What Makes a Nanobody Fit This Patch of ATP Synthase Alpha?

The target is the F0F1 ATP synthase subunit alpha from Betaproteobacteria, possibly a single domain of it: MQVWELAVSLYAVNNGYLDEVEVEKVLSFEKGLKDELKNKHADLIGRIEDTKELSKEDEAALKDIVASFKSGGSY

The binder is a nanobody, and the starting design reads: QVQLQESGGGLVQPGGSLRLSCAASGRTSDSETFGWFRQAPGKGREFVASIILKFDFIDYTDSVKGRFTISRDNAKNTMYLQMNNLKPEDTATYYCARLTLVRRPGSPRFKMHWGQGTQVTVSS

The predicted pose of the binder on its target:
Amino acid sequence: MQVWELAVSLYAVNNGYLDEVEVEKVLSFEKGLKDELKNKHADLIGRIEDTKELSKEDEAALKDIVASFKSGGSY
Amino acid sequence: QVQLQESGGGLVQPGGSLRLSCAASGRTSDSETFGWFRQAPGKGREFVASIILKFDFIDYTDSVKGRFTISRDNAKNTMYLQMNNLKPEDTATYYCARLTLVRRPGSPRFKMHWGQGTQVTVSS
């Protein structure tokens, strides 16, 4: 597990994205979100891993990705 | 302002056990993740175990599953790593880490705080 994976999980928890996710689905939500980021947003997670920061633009992108994944994703 | 103090390392024979402790000074919150990392000589620092405090969500690297257990004592603000069935390949400096999300105006930052490390040596 890399730092970006810990960071994404912490971001989702702290911003309430897991509050409505059923306990039995939390692991699949986490896996699905991380797979989405690896497959489609490698530049974003690379910047998190290298800098340990979210720029204003990267935070906006992450917000949209997580919200879209939560509402329409398969998990 | 948060400082991390590891303890509990030492020399042990293969098959033995150790319990590492990580005491955090200052307040902790549910908005944090605690973890253990380790670094063998000549290698990069590798993830061992983590706990996300809000949900007690625990994860382990595959090589330690079933042998290591992360836990915490909220009253003492202390995290533990129980290491059983130790193997020579577990020899490393073990670091406690705290990952926090710090919100600044306009953007959050992930801040990683490291302890100074405690040596674990597993030698036949």
């Amino acid at each position: 597990m890399q730092v970006w994976e810990l960071a994404v999980s912490l971001y989702a928890v702290n911003n309430g994205y897991l509050d409505e996710v059923e306990v039995e689905k939390v692991l699949s939500f986490e896996k699905g979100l991380k797979d989405e980021l690896k497959n489609k947003h490698a530049d974003l997670i690379g910047r998190i891993e290298d800098t340990k920061e979210l720029s204003k633009e990267d935070e906006a992108a992450l917000k949209d990705i997580v919200a879209s994944f939560k509402s329409g994703g398969s998990y | 302002q948060v400082q991390l103090q590891e303890s509990g390392g030492g020399l042990v024979q293969p098959g033995g056990s150790l319990r590492l402790s990580c005491a955090a000074s200052g307040r902790t919150s549910d908005s944090e993740t605690f973890g253990w990392f380790r670094q063998a000589p000549g290698k990069g620092r590798e993830f061992v175990a983590s706990i996300i405090l809000k949900f007690d969500f625990i994860d382990y690297t595959d090589s330690v599953k079933g042998r290591f257990t992360i836990s915490r004592d909220n009253a003492k603000n202390t995290m533990y790593l129980q290491m059983n069935n130790l193997k020579p390949e577990d020899t490393a400096t073990y670091y406690c880490a705290r990952l926090t999300l710090v919100r600044r105006p306009g953007s959050p930052r992930f801040k990683m705080h490291w302890g100074q490390g405690t040596q674990v040596t597993v030698s036949s």

Where does the binder sit? The target offers a largely greasy helical surface, with L6, A7, L10, Y11, V13, L18, V26 and L27 among its residues. Beside it lies a more polar stretch, from K52 to K56, with E59 close by. The starting nanobody covers the greasy part with I52, F55 and F57 of CDR2 and L99 and L101 of CDR3. Its K54 pairs with the target's D19, and its R103 with the target's E59. Residues are numbered sequentially along each chain, not by an antibody scheme.

How firm is any of this? Every structure and every binding outcome described here is a computer prediction, not a laboratory measurement. Each variant is compared with the baseline, meaning the best design so far, and mutations are carried forward only when the variant is predicted to bind better.

What is the expected binding outcome of S31K+T33A? Probably unchanged binding, so the baseline stays as it is. Both positions are in CDR1. In the baseline, S31 lightly touches the target's L10 and N14, and T33 grazes L10. The model gives no dependable placement for either new side chain. Since the original contacts are so slight, there is probably little here to lose.

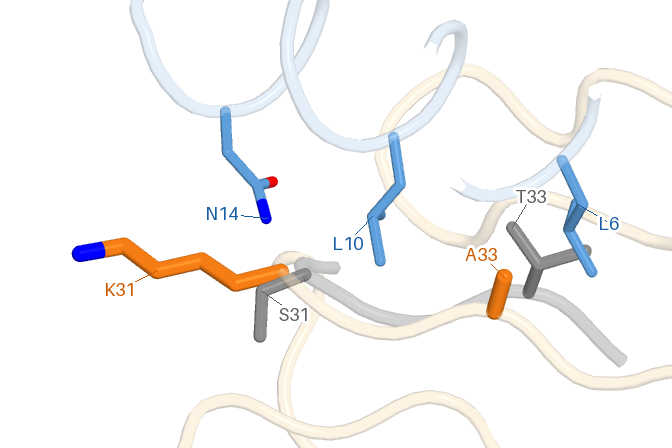
S31K+T33A in close-up, with the old side chains in gray, the new ones in orange, and the target's L6, L10 and N14 in blue. In every panel, a dashed line is a polar contact in that particular model; the discussion ignores those that don't recur across predictions.

Rate L99Y+R103H: helps, hurts, or neutral? Hurts, according to the prediction, and the baseline is kept. Both residues belong to CDR3. L99 rests against the target's L6, A7 and L10, while R103 hydrogen-bonds to N15 and forms a salt bridge with E59. Neither replacement can be placed reliably. Histidine is usually much less positively charged than arginine, which may weaken the pairing with E59, but the two mutations come together and the blame can't be divided.

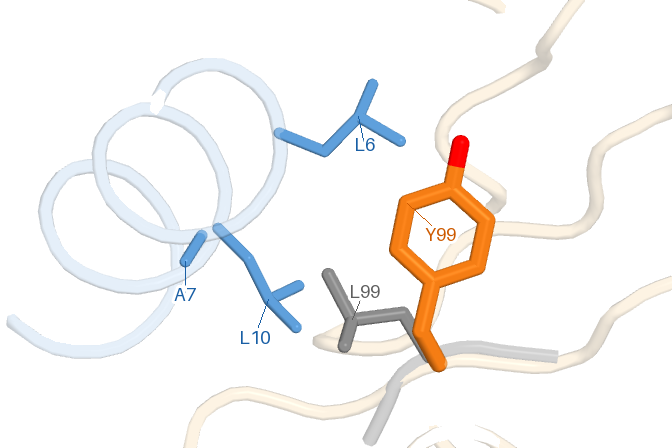
L99Y laid onto the earlier design's pose, near the target's L6, A7 and L10.

Would T33A be a gain or a loss for binding to the target? Neither one, by prediction, and the baseline doesn't change. This variant tests the CDR1 position alone. T33 has only a glancing contact with the target's L10, and the model doesn't settle where A33 goes. Alanine gives up the hydroxyl group at no predicted cost, which suggests that threonine's polarity matters little here.

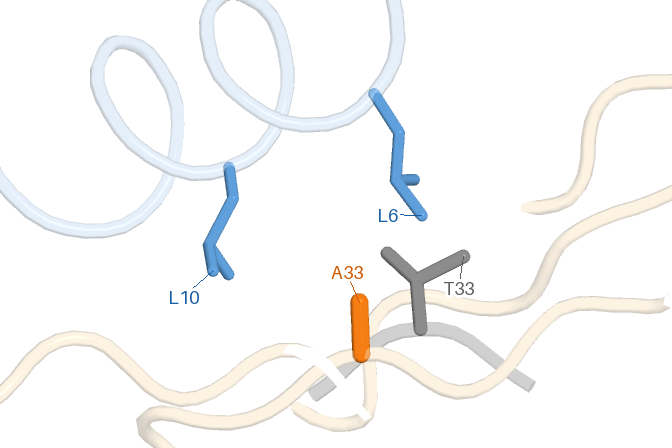
T33A in close-up, beside the target's L6 and L10.

Would the R103I+R109N variant bind the target less well than the baseline? Yes, less well, the model predicts, so neither mutation is kept. Two CDR3 arginines are replaced. R103 bonds to the target's N15 and E59, and R109 lies against E53. The new side chains have no trustworthy position. Isoleucine and asparagine are both uncharged, so a likely reason is the loss of positive charge near two target glutamates, though this pair doesn't show which loss matters more.

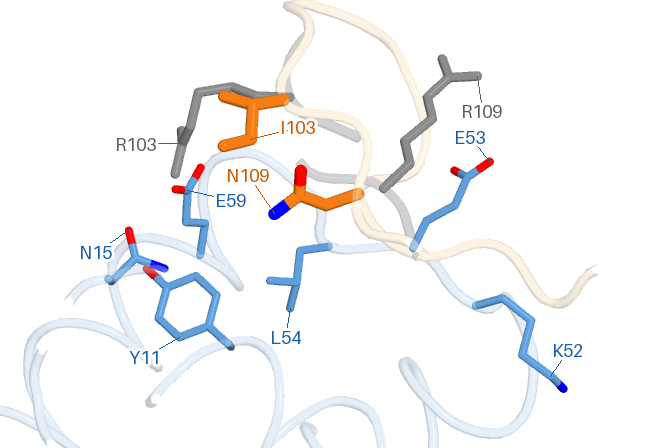
R103I+R109N laid onto the earlier design's pose, with the target's Y11, N15, K52, E53, L54 and E59.

What is the expected binding outcome of K54Y? Probably diminished binding, and the baseline is retained. K54, in CDR2, touches the target's V13 and forms a salt bridge with D19. Y54 isn't placed with confidence. Tyrosine is neutral, so it can't replace lysine's charge opposite D19, and that is a plausible reason for the predicted loss.

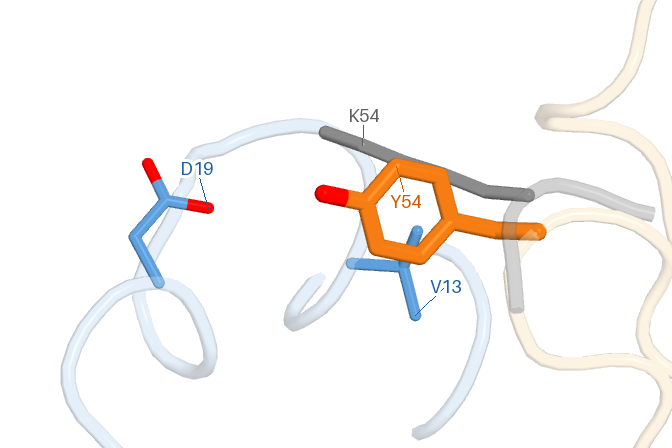
K54Y in close-up, next to the target's V13 and D19.

Rate I52Y+F57Y: helps, hurts, or neutral? Hurts, by prediction, and the baseline stands. Both are CDR2 residues on the greasy side of the site: I52 contacts the target's S9 and V13, and F57 contacts L27 and E30. The variant's contacts at these positions can't be read from the model. Each mutation brings in a polar hydroxyl group, which may suit this surface poorly, but the pair doesn't reveal which one does the harm.

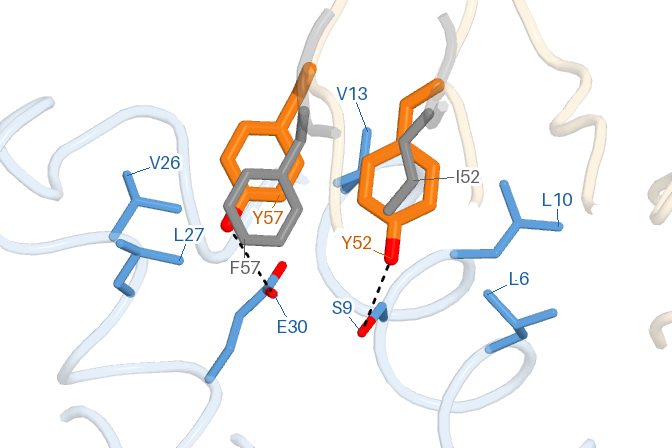
I52Y+F57Y in close-up, with the target's L6, S9, L10, V13, V26, L27 and E30.

Would K54R+L99N be a gain or a loss for binding to the target? A loss, the model predicts, and the baseline goes on unchanged. In CDR2, K54 reaches the target's V13 and D19. In CDR3, L99 sits on L6, A7 and L10. Neither new side chain is confidently positioned. K54R keeps the positive charge, whereas L99N puts a polar group against greasy residues, so L99N is the easier one to suspect. That remains an inference, since neither is tested alone here.

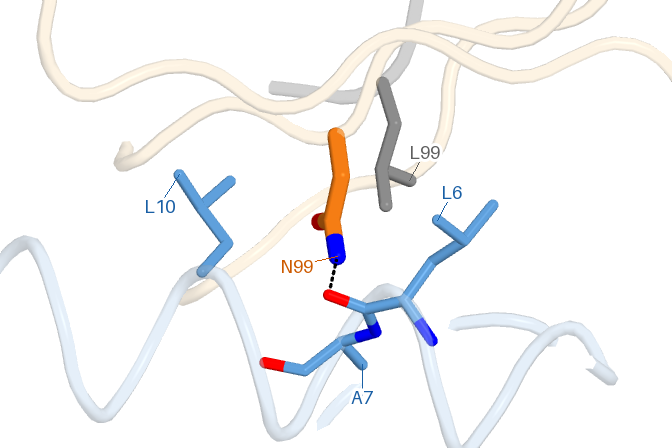
L99N in close-up, facing the target's L6, A7 and L10.

Would the D59F+P108K variant bind the target less well than the baseline? No, about as well, by prediction, so the baseline is not replaced. In CDR2, D59 touches the target's M1, and F59 extends that contact to L27 and E30. In CDR3, P108 touches E59, and K108 adds a salt bridge to it, along with a backbone-to-backbone hydrogen bond with L54. Elsewhere, the binder's L101 loses its contact with the target's L10, and M112 its contact with V3. Those losses may offset the gains.

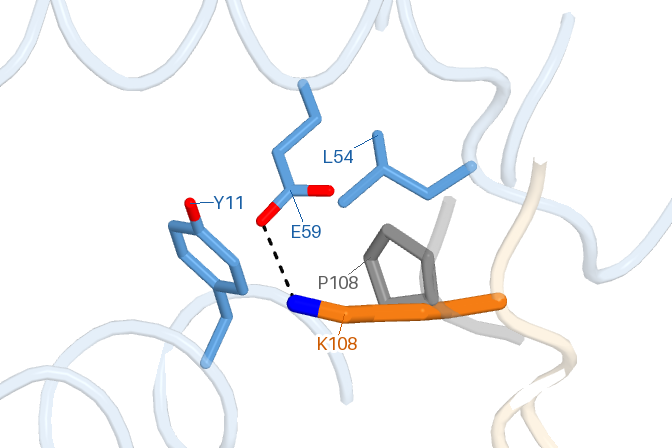
P108K in close-up, near the target's Y11, L54 and E59.

What is the expected binding outcome of I52L+F110M? Probably diminished binding, and both mutations are dropped. I52 in CDR2 contacts the target's S9 and V13. F110 in CDR3 covers A7, I48, K52 and L54, and shares a backbone-to-backbone hydrogen bond with K52. The model is unsure of both replacements. All four side chains are hydrophobic, so a simple change of polarity doesn't account for the result, and the contacts don't explain it further.

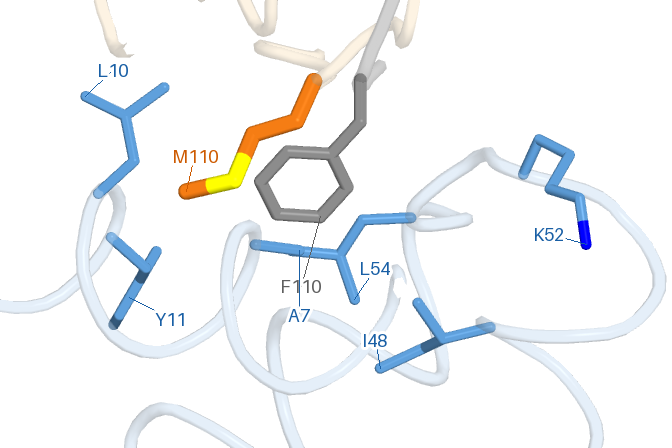
F110M in close-up, with the target's A7, L10, Y11, I48, K52 and L54.

Rate R103S: helps, hurts, or neutral? Hurts, by prediction, and the baseline is unchanged. Here the CDR3 arginine is tested alone. R103 hydrogen-bonds to the target's N15 and pairs with the charge of E59, while S103 has no reliable placement. Serine is short and uncharged, so it can't form that salt bridge, which probably explains the loss.

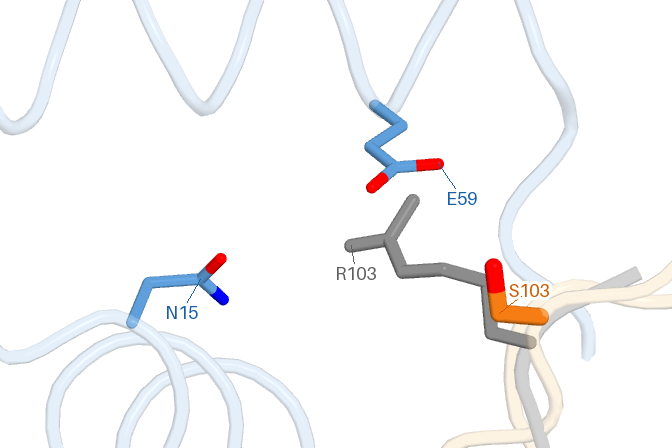
R103S in close-up, beside the target's N15 and E59.

Would S31E+R103S be a gain or a loss for binding to the target? A loss, the model predicts, and the baseline remains. S31 in CDR1 only brushes the target's L10 and N14, while R103 in CDR3 holds N15 and E59. Neither new residue is placed securely. R103S is already predicted to hurt by itself, and that may be enough to explain this result. What S31E contributes can't be told.

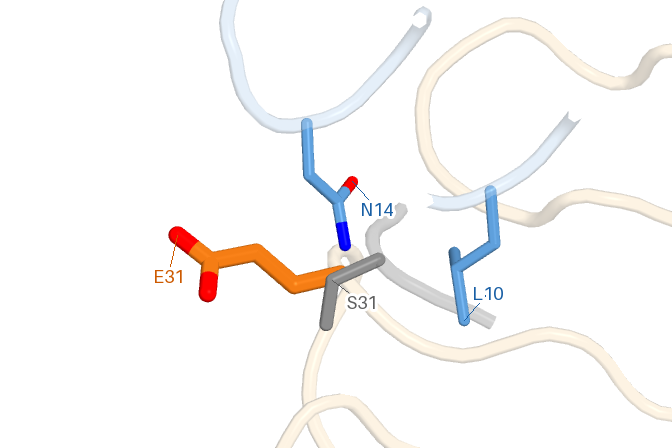
S31E in close-up, near the target's L10 and N14.

Would the S107R+P108L variant bind the target less well than the baseline? No, it is predicted to bind better, and both mutations join the baseline. In CDR3, S107 barely meets the target's L54, S55 and K56, but R107 contacts E53 and forms a salt bridge with it. P108 touches E59, while L108 moves to Y11 and L54 and gains a backbone-to-backbone hydrogen bond with L54. The binder's G106 also gains one with K56, though M112 loses V3. Opposite charges at E53 and a greasy side chain by L54 both look favorable, but the pair shares the credit.

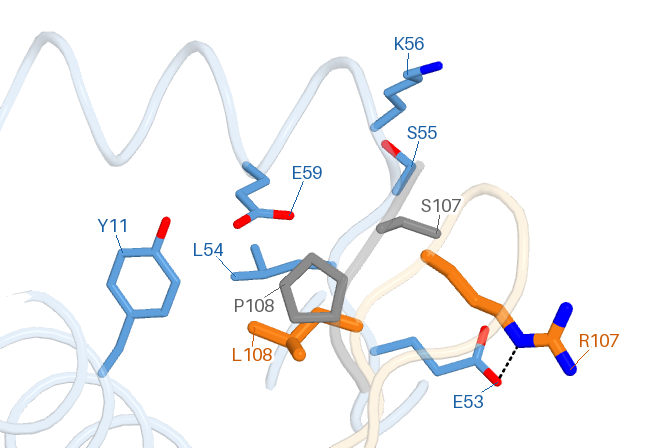
S107R+P108L in close-up, with the target's Y11, E53, L54, S55, K56 and E59.

What is the expected binding outcome of F57L+F110L? Probably improved binding, so the baseline now takes in both leucines. In CDR2, F57 contacts the target's L27 and E30, and L57 keeps both and adds V26. In CDR3, F110 covers A7, I48, K52, E53 and L54, while L110 keeps only the backbone-to-backbone hydrogen bond with K52. The binder's F55 gains V26, but I52, K54 and L99 each lose a contact. With more contacts lost than gained, the tally doesn't explain the improvement, and the two mutations aren't separated.

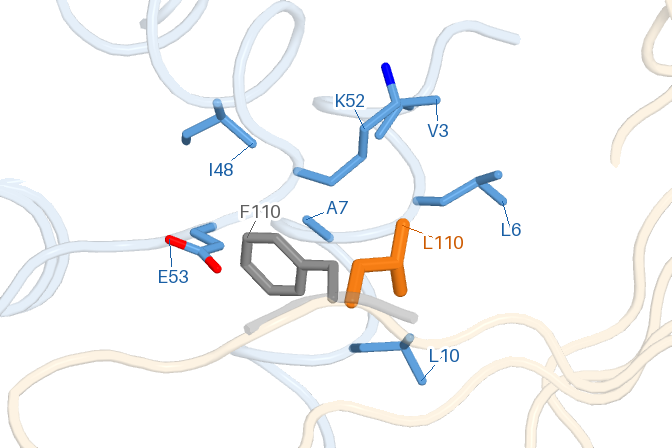
F110L in close-up, with the target's V3, L6, A7, L10, I48, K52 and E53.

Rate F55I: helps, hurts, or neutral? Helps, by prediction, and I55 enters the baseline. This is a single CDR2 mutation, so the effect belongs to it. F55 touches the target's V13, L18 and V26, and I55 keeps the first two. Elsewhere in the binder, I52 gains S9 and L10, and the backbone of S31 gains a hydrogen bond to N14. K54 loses its salt bridge with D19, and L57 loses L27. Isoleucine is smaller than phenylalanine but still hydrophobic, which may let neighboring residues settle better.

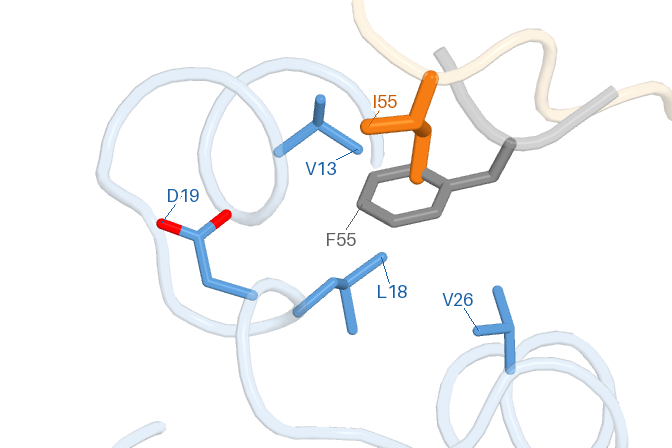
F55I in close-up, near the target's V13, L18, D19 and V26.

Would R109K be a gain or a loss for binding to the target? Neither one, by prediction, and the baseline keeps its arginine. R109 in CDR3 lies against the target's E53, and K109 does the same. Both side chains are long and positively charged, which is probably why the exchange makes so little difference.

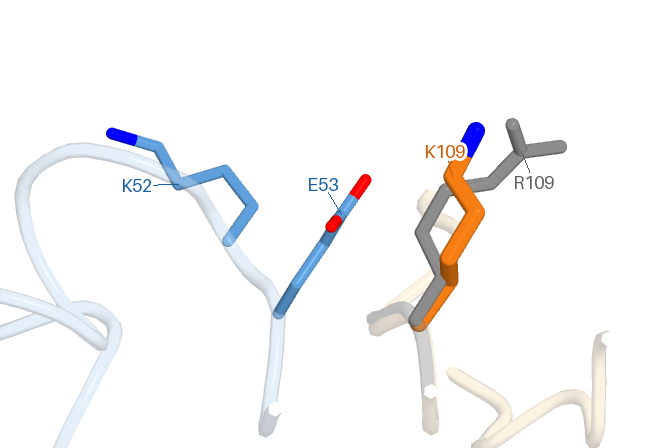
R109K in close-up, next to the target's K52 and E53.

Would the R103N+R107N variant bind the target less well than the baseline? Yes, far less well, the model predicts, so both arginines stay. In CDR3, R103 has a salt bridge with the target's E59, and N103 holds no lasting contact. R107 has one with E53, and N107 keeps only a hydrogen bond there. Asparagine is uncharged, so losing both charge pairings is the likely reason for the large drop, though the shares can't be separated.

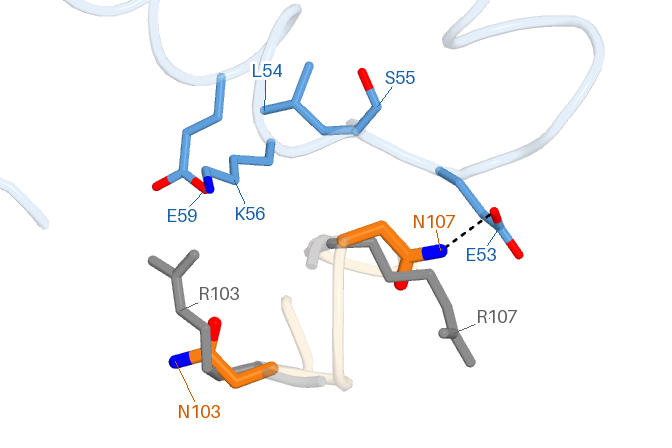
R103N+R107N in close-up, with the target's E53, L54, S55, K56 and E59.

What is the expected binding outcome of S31K+L110F? Probably unchanged binding, and the baseline holds. In CDR1, K31 keeps the backbone hydrogen bond to the target's N14 and adds side-chain contact with it. In CDR3, L110 touches V3 and A7, whereas F110 touches A7, I48, K52 and L54. Both keep the backbone-to-backbone bond with K52. The extra contacts bring no predicted benefit, and the model doesn't show why.

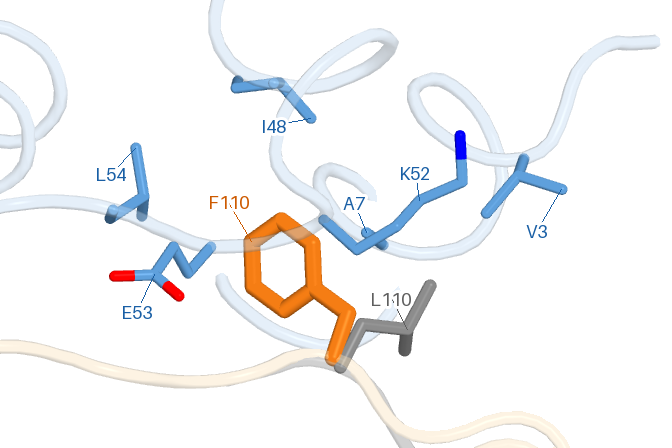
L110F in close-up, with the target's V3, A7, I48, K52, E53 and L54.

Rate R104E+R109K: helps, hurts, or neutral? Neutral, by prediction, and the baseline is left alone. Residue 104 in CDR3 has no lasting contact with the target as either arginine or glutamate, so even a reversed charge may matter little there. K109 still lies against the target's E53, just as R109 does.

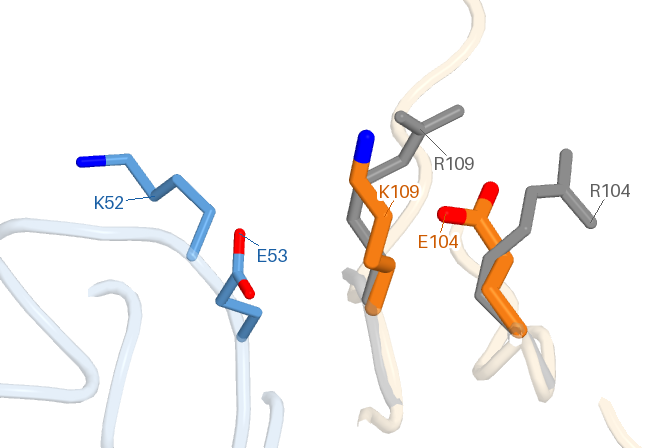
R104E+R109K in close-up, near the target's K52 and E53.

Which design comes out best? It is the one carrying S107R, P108L, F57L, F110L and F55I, and it is predicted to bind far better than the start, with moderate confidence in its modelled interface: QVQLQESGGGLVQPGGSLRLSCAASGRTSDSETFGWFRQAPGKGREFVASIILKIDLIDYTDSVKGRFTISRDNAKNTMYLQMNNLKPEDTATYYCARLTLVRRPGRLRLKMHWGQGTQVTVSS

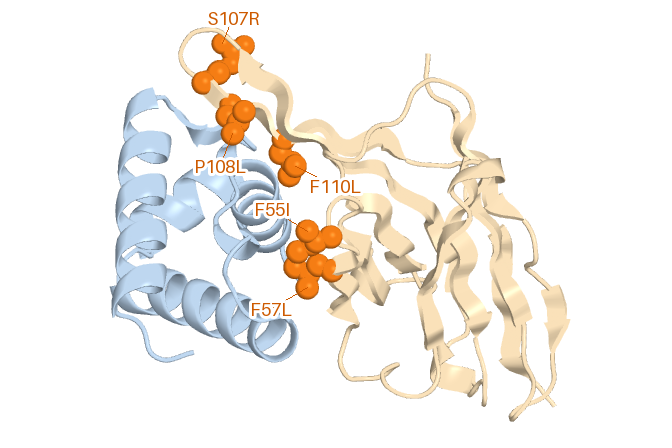
The whole final complex, with the target in pale blue, the binder in pale orange, and the side chains that differ from the start as orange spheres.

So what does this target want from a binder? The predictions favor a hydrophobic CDR2 against the helices, with isoleucine at 55 the clearest case because it is tested alone. Leucine at 57 and isoleucine at 52 fit the same picture, but less certainly, since their mutations always come in pairs. K54 is better than tyrosine, yet its salt bridge with D19 isn't essential, because F55I gains without it.

In CDR3, the predictions favor positive charge facing the target's glutamates. R103, opposite E59, is the firmest requirement: serine alone hurts, and every other replacement tried there comes in a losing pair. Arginine at 107 suits E53, and either arginine or lysine serves at 109. Leucine at 108 sits well by Y11 and L54, though its benefit is never separated from that of R107. L99 is best left hydrophobic, again on paired evidence. At 110, leucine and phenylalanine look similar, while methionine appears only in a losing pair.

What should be avoided? Chiefly, removing the charge at 103, and probably placing polar groups against the greasy helices. Positions 33 and 104 appear tolerant, and lysine at 31 seems harmless, so changes there promise little. One possible weak spot remains: the binder's D59 lies near the target's E30, and like charges repel. D59F is neutral when paired with P108K, so whether changing D59 alone would help is still open.